Researcher: The target is a glycosyltransferase family 9 protein from Maribacter, and the site mixes greasy aromatic rings with charged lysines. How does a nanobody cover the rings without stranding the charges? Numbering runs sequentially along each chain, with no antibody scheme.

Target: MAGNKFLVIQQKMIGDVLNSTLICEHLKIHFPDATVHYVINEHTLPVVEGNPHIDKIILFKKEYKRSKIKFYKFLKDFKQEEYAAVIDVYCKTESNLISYFAKSKTKISYEKWYSKFIYTDLFRYSNSTDSELGLAVENRLLLLSPLIQNLK

Starting nanobody: QVQLQESGGGLVQPGGSLRLSCAASGRTFDIEDYSWFRQAPGKEREFVAVAMLGNIPKFYADSVQGRFTVSRDDAKNTVYLQMNSLKPEDTAVYYCAIEDSSRDPSDYGYWGQGTQVTVSS

This is the structural model for those sequences.
Amino acid sequence: MAGNKFLVIQQKMIGDVLNSTLICEHLKIHFPDATVHYVINEHTLPVVEGNPHIDKIILFKKEYKRSKIKFYKFLKDFKQEEYAAVIDVYCKTESNLISYFAKSKTKISYEKWYSKFIYTDLFRYSNSTDSELGLAVENRLLLLSPLIQNLK
Amino acid sequence: QVQLQESGGGLVQPGGSLRLSCAASGRTFDIEDYSWFRQAPGKEREFVAVAMLGNIPKFYADSVQGRFTVSRDDAKNTVYLQMNSLKPEDTAVYYCAIEDSSRDPSDYGYWGQGTQVTVSS
Repeated sequence: MAGNKFLVIQQKMIGDVLNSTLICEHLKIHFPDATVHYVINEHTLPVVEGNPHIDKIILFKKEYKRSKIKFYKFLKDFKQEEYAAVIDVYCKTESNLISYFAKSKTKISYEKWYSKFIYTDLFRYSNSTDSELGLAVENRLLLLSPLIQNLK
Repeated sequence: QVQLQESGGGLVQPGGSLRLSCAASGRTFDIEDYSWFRQAPGKEREFVAVAMLGNIPKFYADSVQGRFTVSRDDAKNTVYLQMNSLKPEDTAVYYCAIEDSSRDPSDYGYWGQGTQVTVSS
């Protein structure tokens, strides 16, 4: 069963990368045997090194943006694993492609005009919140709802 | 800093063909996605097609699948939309777009000025 390996993608700035480890933490809490892979931009590595909720850090290097050949080789690596879910917090061209190539029956991200061709579960990115948790946390927790009932 | 210029629009009879071009200038990266949208009078702008990383993958709106082909020539920073078997409902202003790397997933950022396609007898 391919039921315990998860791919989480966040390629924004260091604050977003750190905050999105909340997703990794919740995966470990609700799936105790989970293996969590986290895709980040290379320059944000220091804020997640040693994080106990991440089993493998996968680095997106700047050179991939300027070399289709190197990027294709990087993308093919994601076909070698089968993921229980892909959780794409970034939802931009780079992560849309990583998610497209990744092997999983559950791919979760935010709505945008071509995301329906890639992801199985789509959520609207909210610009307002009633919650005391704040907008950034709420948007990230929303992505876990296909996997975790009664998230808190 | 990215500028997009569409061309190739015009008047064509039903069943005919047109090829649209979108030239990009300014700073670009090889992995940018190039997208086509269209807007008919009185309607919302709708997605038509996208060419991602080196023409793979490509995605099409259901209404144009099998009739339109998107492609890229990255050496020329140009994206094309080959439109075959055109129908009156394809009449619209066609826009080229490139995604801005902003935080909001729905923020596209860079749009061309559009080119008119009219399909009429």

Modeller: Every structure and binding change here is a computed prediction, not a measurement. Each trial is compared with the working design, meaning the best so far.

Researcher: What is your verdict on F to L at position 29, in CDR1?

Modeller: Neutral; predicted binding is about flat, so F29 stays. Its ring rests against target R66, while leucine finds no lasting partner, suggesting that this contact contributes little.

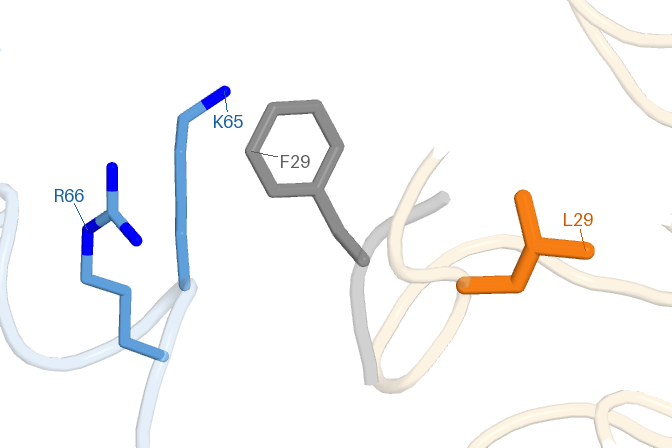
F to L at position 29 beside target K65 and R66, with the old side chain gray, the new one orange and target residues blue. Dashes in these pictures mark polar contacts in a single prediction; the text goes by what most predictions agree on, which may be fewer bonds.

Researcher: Would F to V at position 59 in CDR2, with Y to S at position 108 in CDR3, make a stronger or weaker binder?

Modeller: Much weaker, by prediction, so neither is kept. Binder F59 lies against target Y100, F117 and I118, and binder Y108 against target W113. The variant cannot be placed reliably. Losing broad aromatic surfaces is a likely cause, though either edit could be responsible.

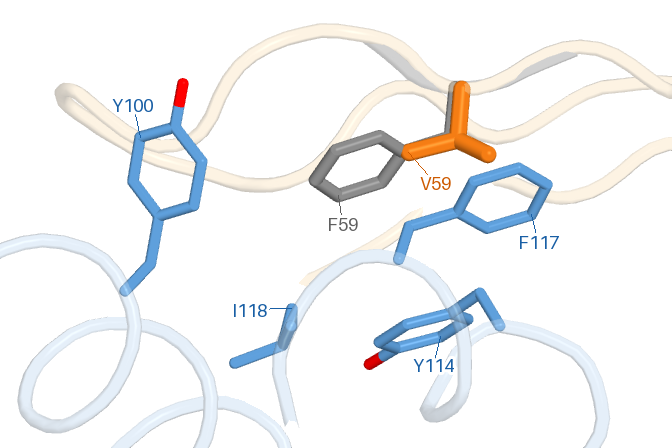
F to V at position 59, overlaid on the earlier pose, with target Y100, Y114, F117 and I118.

Researcher: Does V to F at position 50, in CDR2, make it bind more or less avidly?

Modeller: Far less avidly, as modelled, so V50 stays. Valine sits against target Y114, and the variant has no dependable pose. The ring may be too large for that space.

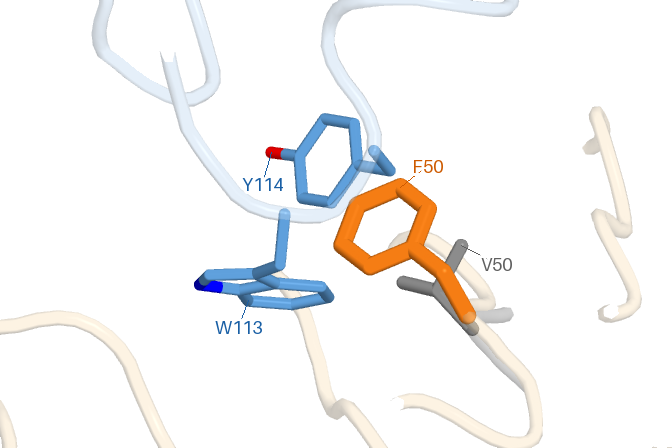
V to F at position 50, overlaid on the earlier pose, with target W113 and Y114.

Researcher: How would you categorise S to L at position 101, in CDR3?

Modeller: Affinity-enhancing in the prediction, and it joins the working design. Serine only grazes target K92; leucine brushes target Y90, K92, T93 and E94. It may cover more surface, but such light contacts do not fully explain the gain.

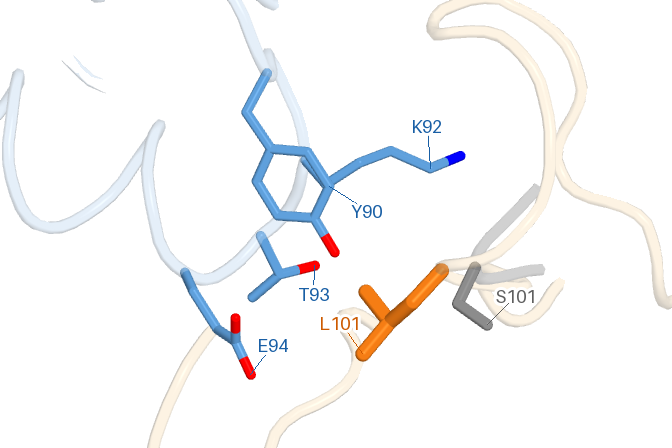
S to L at position 101, with target Y90, K92, T93 and E94.

Researcher: Is V to I at position 50 a neutral change?

Modeller: No, it is predicted to be detrimental, and is dropped. Isoleucine still meets target Y114, but binder D33 shifts its packing from that ring to target T93. Binder D104 gains a salt bridge to target K12, evidently without compensating. Alongside the phenylalanine result, this suggests limited room, with a penalty that grows with size.

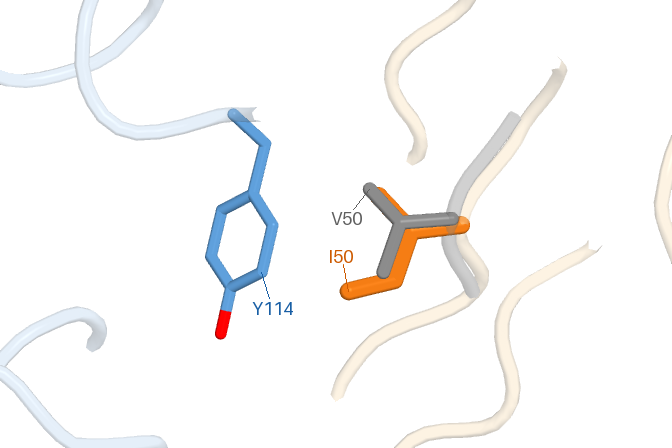
V to I at position 50, with target Y114.

Researcher: What is your verdict on L to K at position 53 in CDR2, with S to A at position 106 in CDR3?

Modeller: Unfavourable; computed binding falls sharply, and both are discarded. Binder L53 nestles against target K68, F71 and L97, while binder S106 skims target E111 and W113. No trustworthy pose emerges. A positive charge probably suits neither the greasy patch nor the nearby lysine, but the edits are not separated.

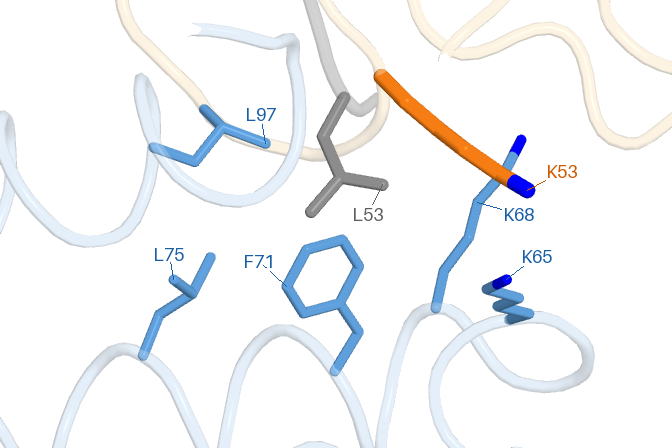
L to K at position 53, overlaid on the earlier pose, with target K65, K68, F71, L75 and L97.

Researcher: Would P to V at position 105 and D to Q at position 107, both in CDR3, give a stronger or weaker binder?

Modeller: Neither; predicted binding is comparable, and the working design stands. Proline contacts target C91, Y110 and Y125, whereas valine keeps only Y125. Glutamine loses aspartate's faint touch on target K92. Possibly offsetting this, binder D104 pairs with target K12 and binder S106 leans on target K112.

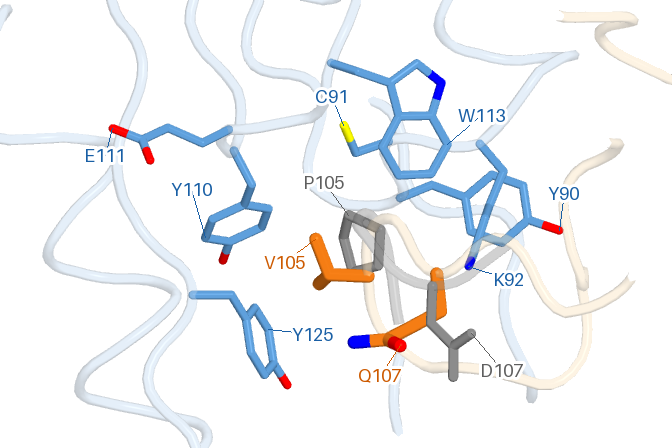
P to V at position 105 and D to Q at position 107, with target Y90, C91, K92, Y110, E111, W113 and Y125.

Researcher: Does S to N at position 106 make it bind more or less avidly?

Modeller: Far less avidly in the prediction, so S106 stays. Where serine hardly reaches the target, asparagine hydrogen-bonds to the backbone of target E111 and presses on K112. But the pose moves: despite gains by binder L53 and D104, binder I31 leaves target K65 and F71, and binder D33 loses its hydrogen bond to target Y114. The local gain seems to cost the wider fit.

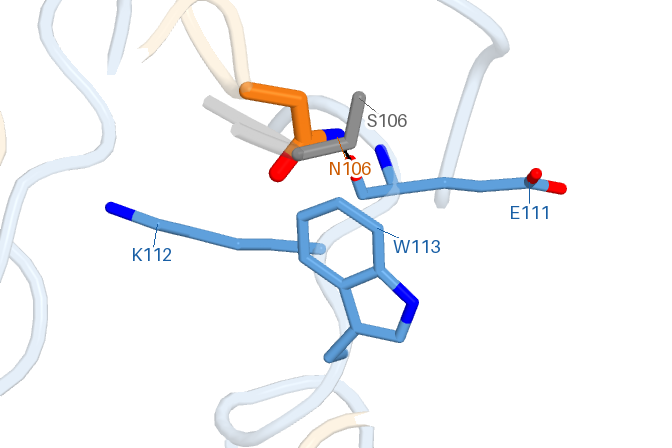
S to N at position 106, with target E111, K112 and W113.

Researcher: How would you categorise D to A at position 100, in CDR3?

Modeller: Strongly affinity-reducing, as computed, and it is not kept. Binder D100 hydrogen-bonds to target K92 through its backbone, which alanine could also do, yet the variant's placement is uncertain. The contacts do not explain this; perhaps aspartate supports the loop's shape.

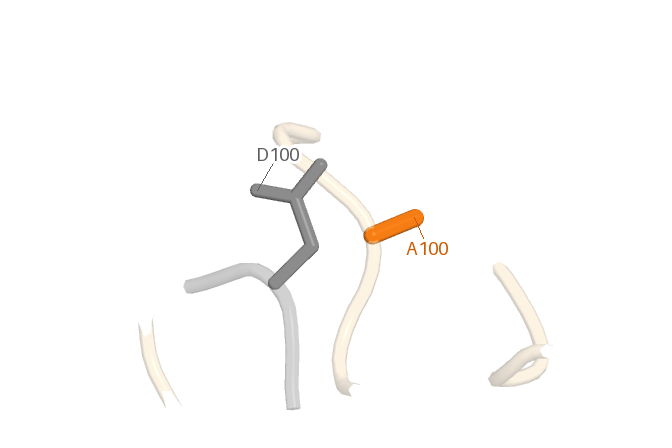
D to A at position 100, with no target residue near enough to draw.

Researcher: Is P to H at position 57 in CDR2, with E to K at position 99 in CDR3, neutral?

Modeller: No, it is predicted to be very detrimental, so both are dropped. Binder P57 touches target L97 and Y100. Binder E99 forms salt bridges with target K92 and K112 and hydrogen-bonds to T93. The variant finds no convincing pose. Charge reversal between lysines is the likely culprit, though histidine may contribute.

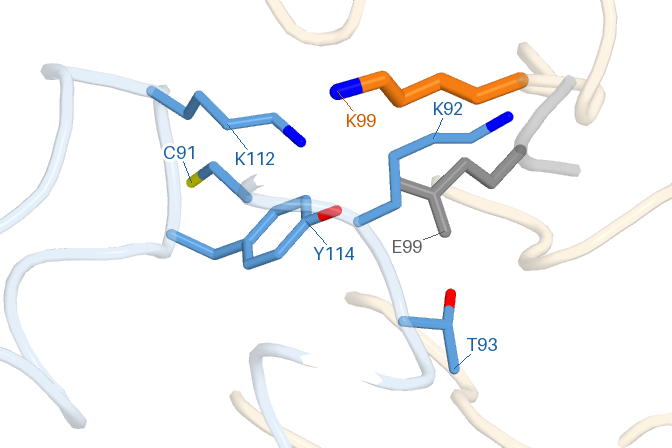
E to K at position 99, with target C91, K92, T93, K112 and Y114.

Researcher: What is your verdict on P to L at position 57, with R to S at position 103 in CDR3?

Modeller: Favourable; modelled binding goes up, and both carry forward. Leucine keeps target Y100 but gives up L97. Serine retains arginine's backbone hydrogen bond to target K92, bonds through its side chain too, and removes a positive charge near that lysine. Elsewhere, binder L53 trades target K68 for L75, binder L101's backbone bonds to target Y90, and binder D104 pairs with target K12. Neither edit can take the credit alone.

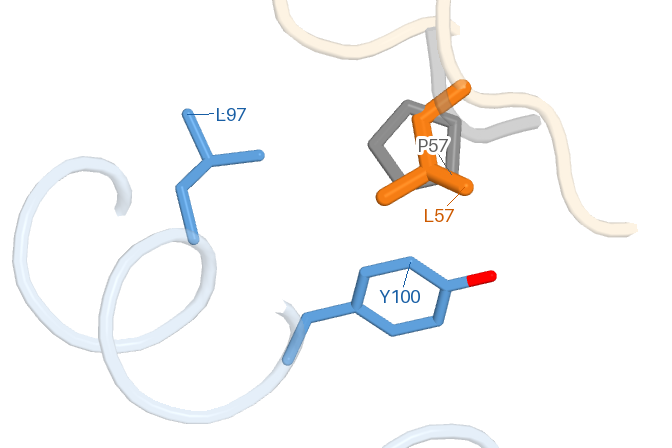
P to L at position 57, with target L97 and Y100.

Researcher: Would S to T at position 102, in CDR3, give a stronger or weaker binder?

Modeller: Neither; expected binding is much as before, so S102 stays. Both residues merely graze target K12, so the added methyl group apparently has little to do.

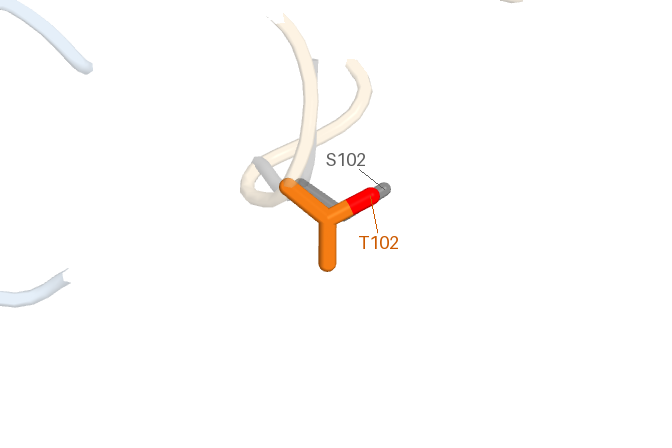
S to T at position 102, with no target residue near enough to draw.

Researcher: With M to K at position 52 in CDR2 and S to N at position 103, does it bind more or less avidly?

Modeller: Far less avidly, by prediction, and neither is kept. Methionine lies against target T93, L97 and Y114. Lysine keeps L97 and Y114 and hydrogen-bonds to target N96, but binder D33 and V50 stop packing against Y114, and D33 loses its backbone bond to target T93. Asparagine holds target K92 by its backbone alone. Burying a charge may be costly, as may losing serine's bond.

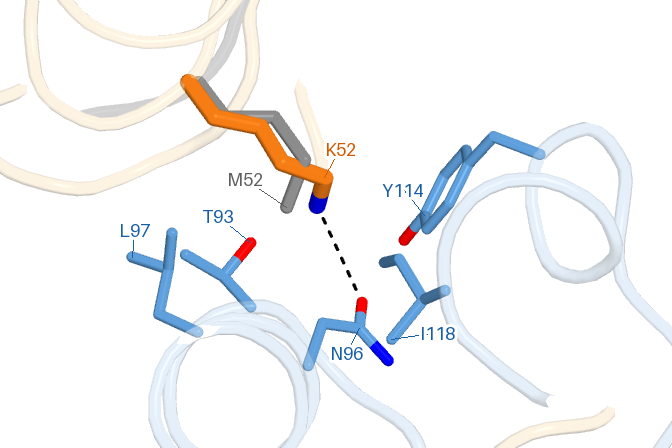
M to K at position 52, with target T93, N96, L97, Y114 and I118.

Researcher: How would you categorise G to Y at position 54, in CDR2?

Modeller: Affinity-enhancing, as modelled, and it enters the working design. Glycine scarcely reaches target K68, while tyrosine rests against it, plausibly along the lysine's hydrocarbon stretch. Among other shifts, binder M52 reaches target I118 and binder Y108 hydrogen-bonds to target Y114. The gains apparently outweigh losing binder D74's salt bridge to target K68 and some packing by binder F47 and F59.

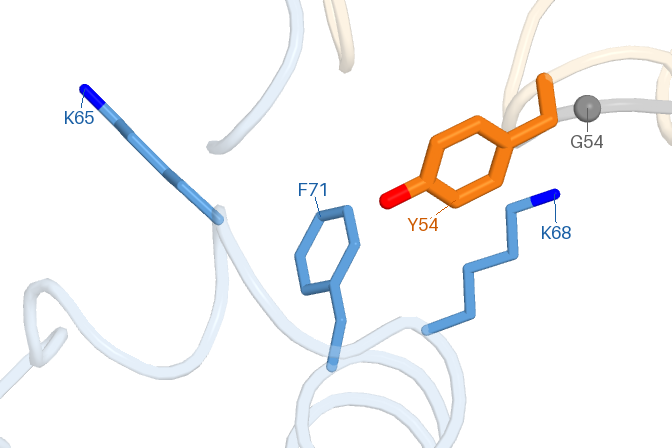
G to Y at position 54, with target K65, K68 and F71.

Researcher: Is E to A at position 99 neutral?

Modeller: No, it is predicted to be highly detrimental, so E99 stays. Glutamate lies against target K92, pairs with K112 and hydrogen-bonds to T93; alanine only brushes T93. This edit stands alone, so it points to the glutamate side chain itself as an anchor.

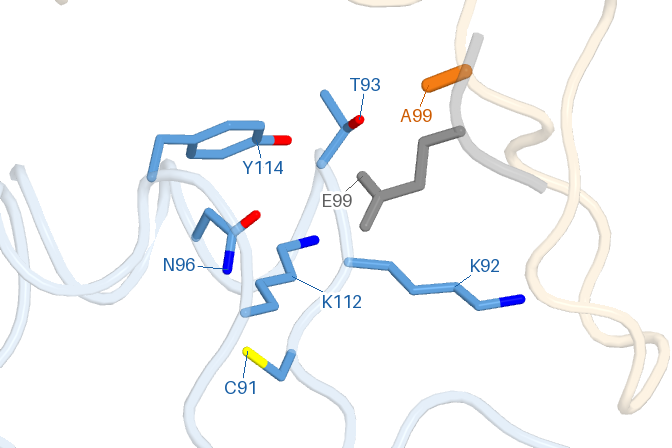
E to A at position 99, with target C91, K92, T93, N96, K112 and Y114.

Researcher: Which design is best overall?

Modeller: The one combining G to Y at position 54, P to L at position 57, S to L at position 101 and R to S at position 103. It is predicted to bind far better than the start, with a confidently modelled interface.

Final nanobody: QVQLQESGGGLVQPGGSLRLSCAASGRTFDIEDYSWFRQAPGKEREFVAVAMLYNILKFYADSVQGRFTVSRDDAKNTVYLQMNSLKPEDTAVYYCAIEDLSSDPSDYGYWGQGTQVTVSS

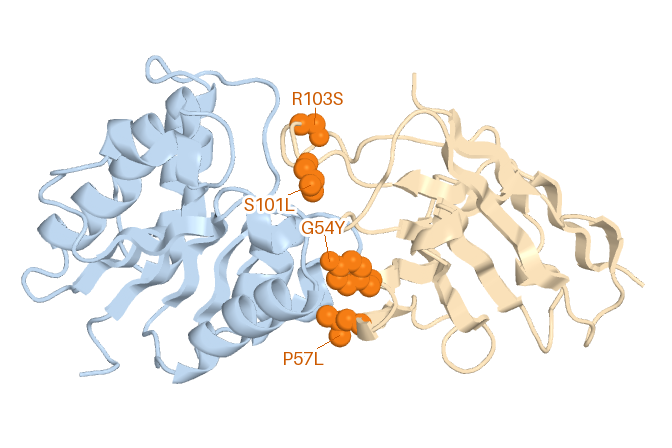
The whole final complex, with the target pale blue, the binder pale orange and side chains that differ from the start as orange spheres.

Researcher: What does this target want from a binder?

Modeller: The predictions favor acidic and polar partners around target K92, T93 and K112: keep binder E99 and D100, and a small serine at 106. Around target W113 and Y114, they favor a compact binder V50, with D33 supplying hydrogen bonds and F37, F47 and Y108 supplying rings. Binder M52, L53, L57 and F59 give nonpolar cover to target F71, L97, Y100 and F117, although the evidence there comes from paired edits. Leucine at binder position 101 and tyrosine at 54 help where small residues hardly reach. Avoid extra bulk at 50, probably lysine at 52, 53 or 99, and new hydrogen bonds that displace the overall pose.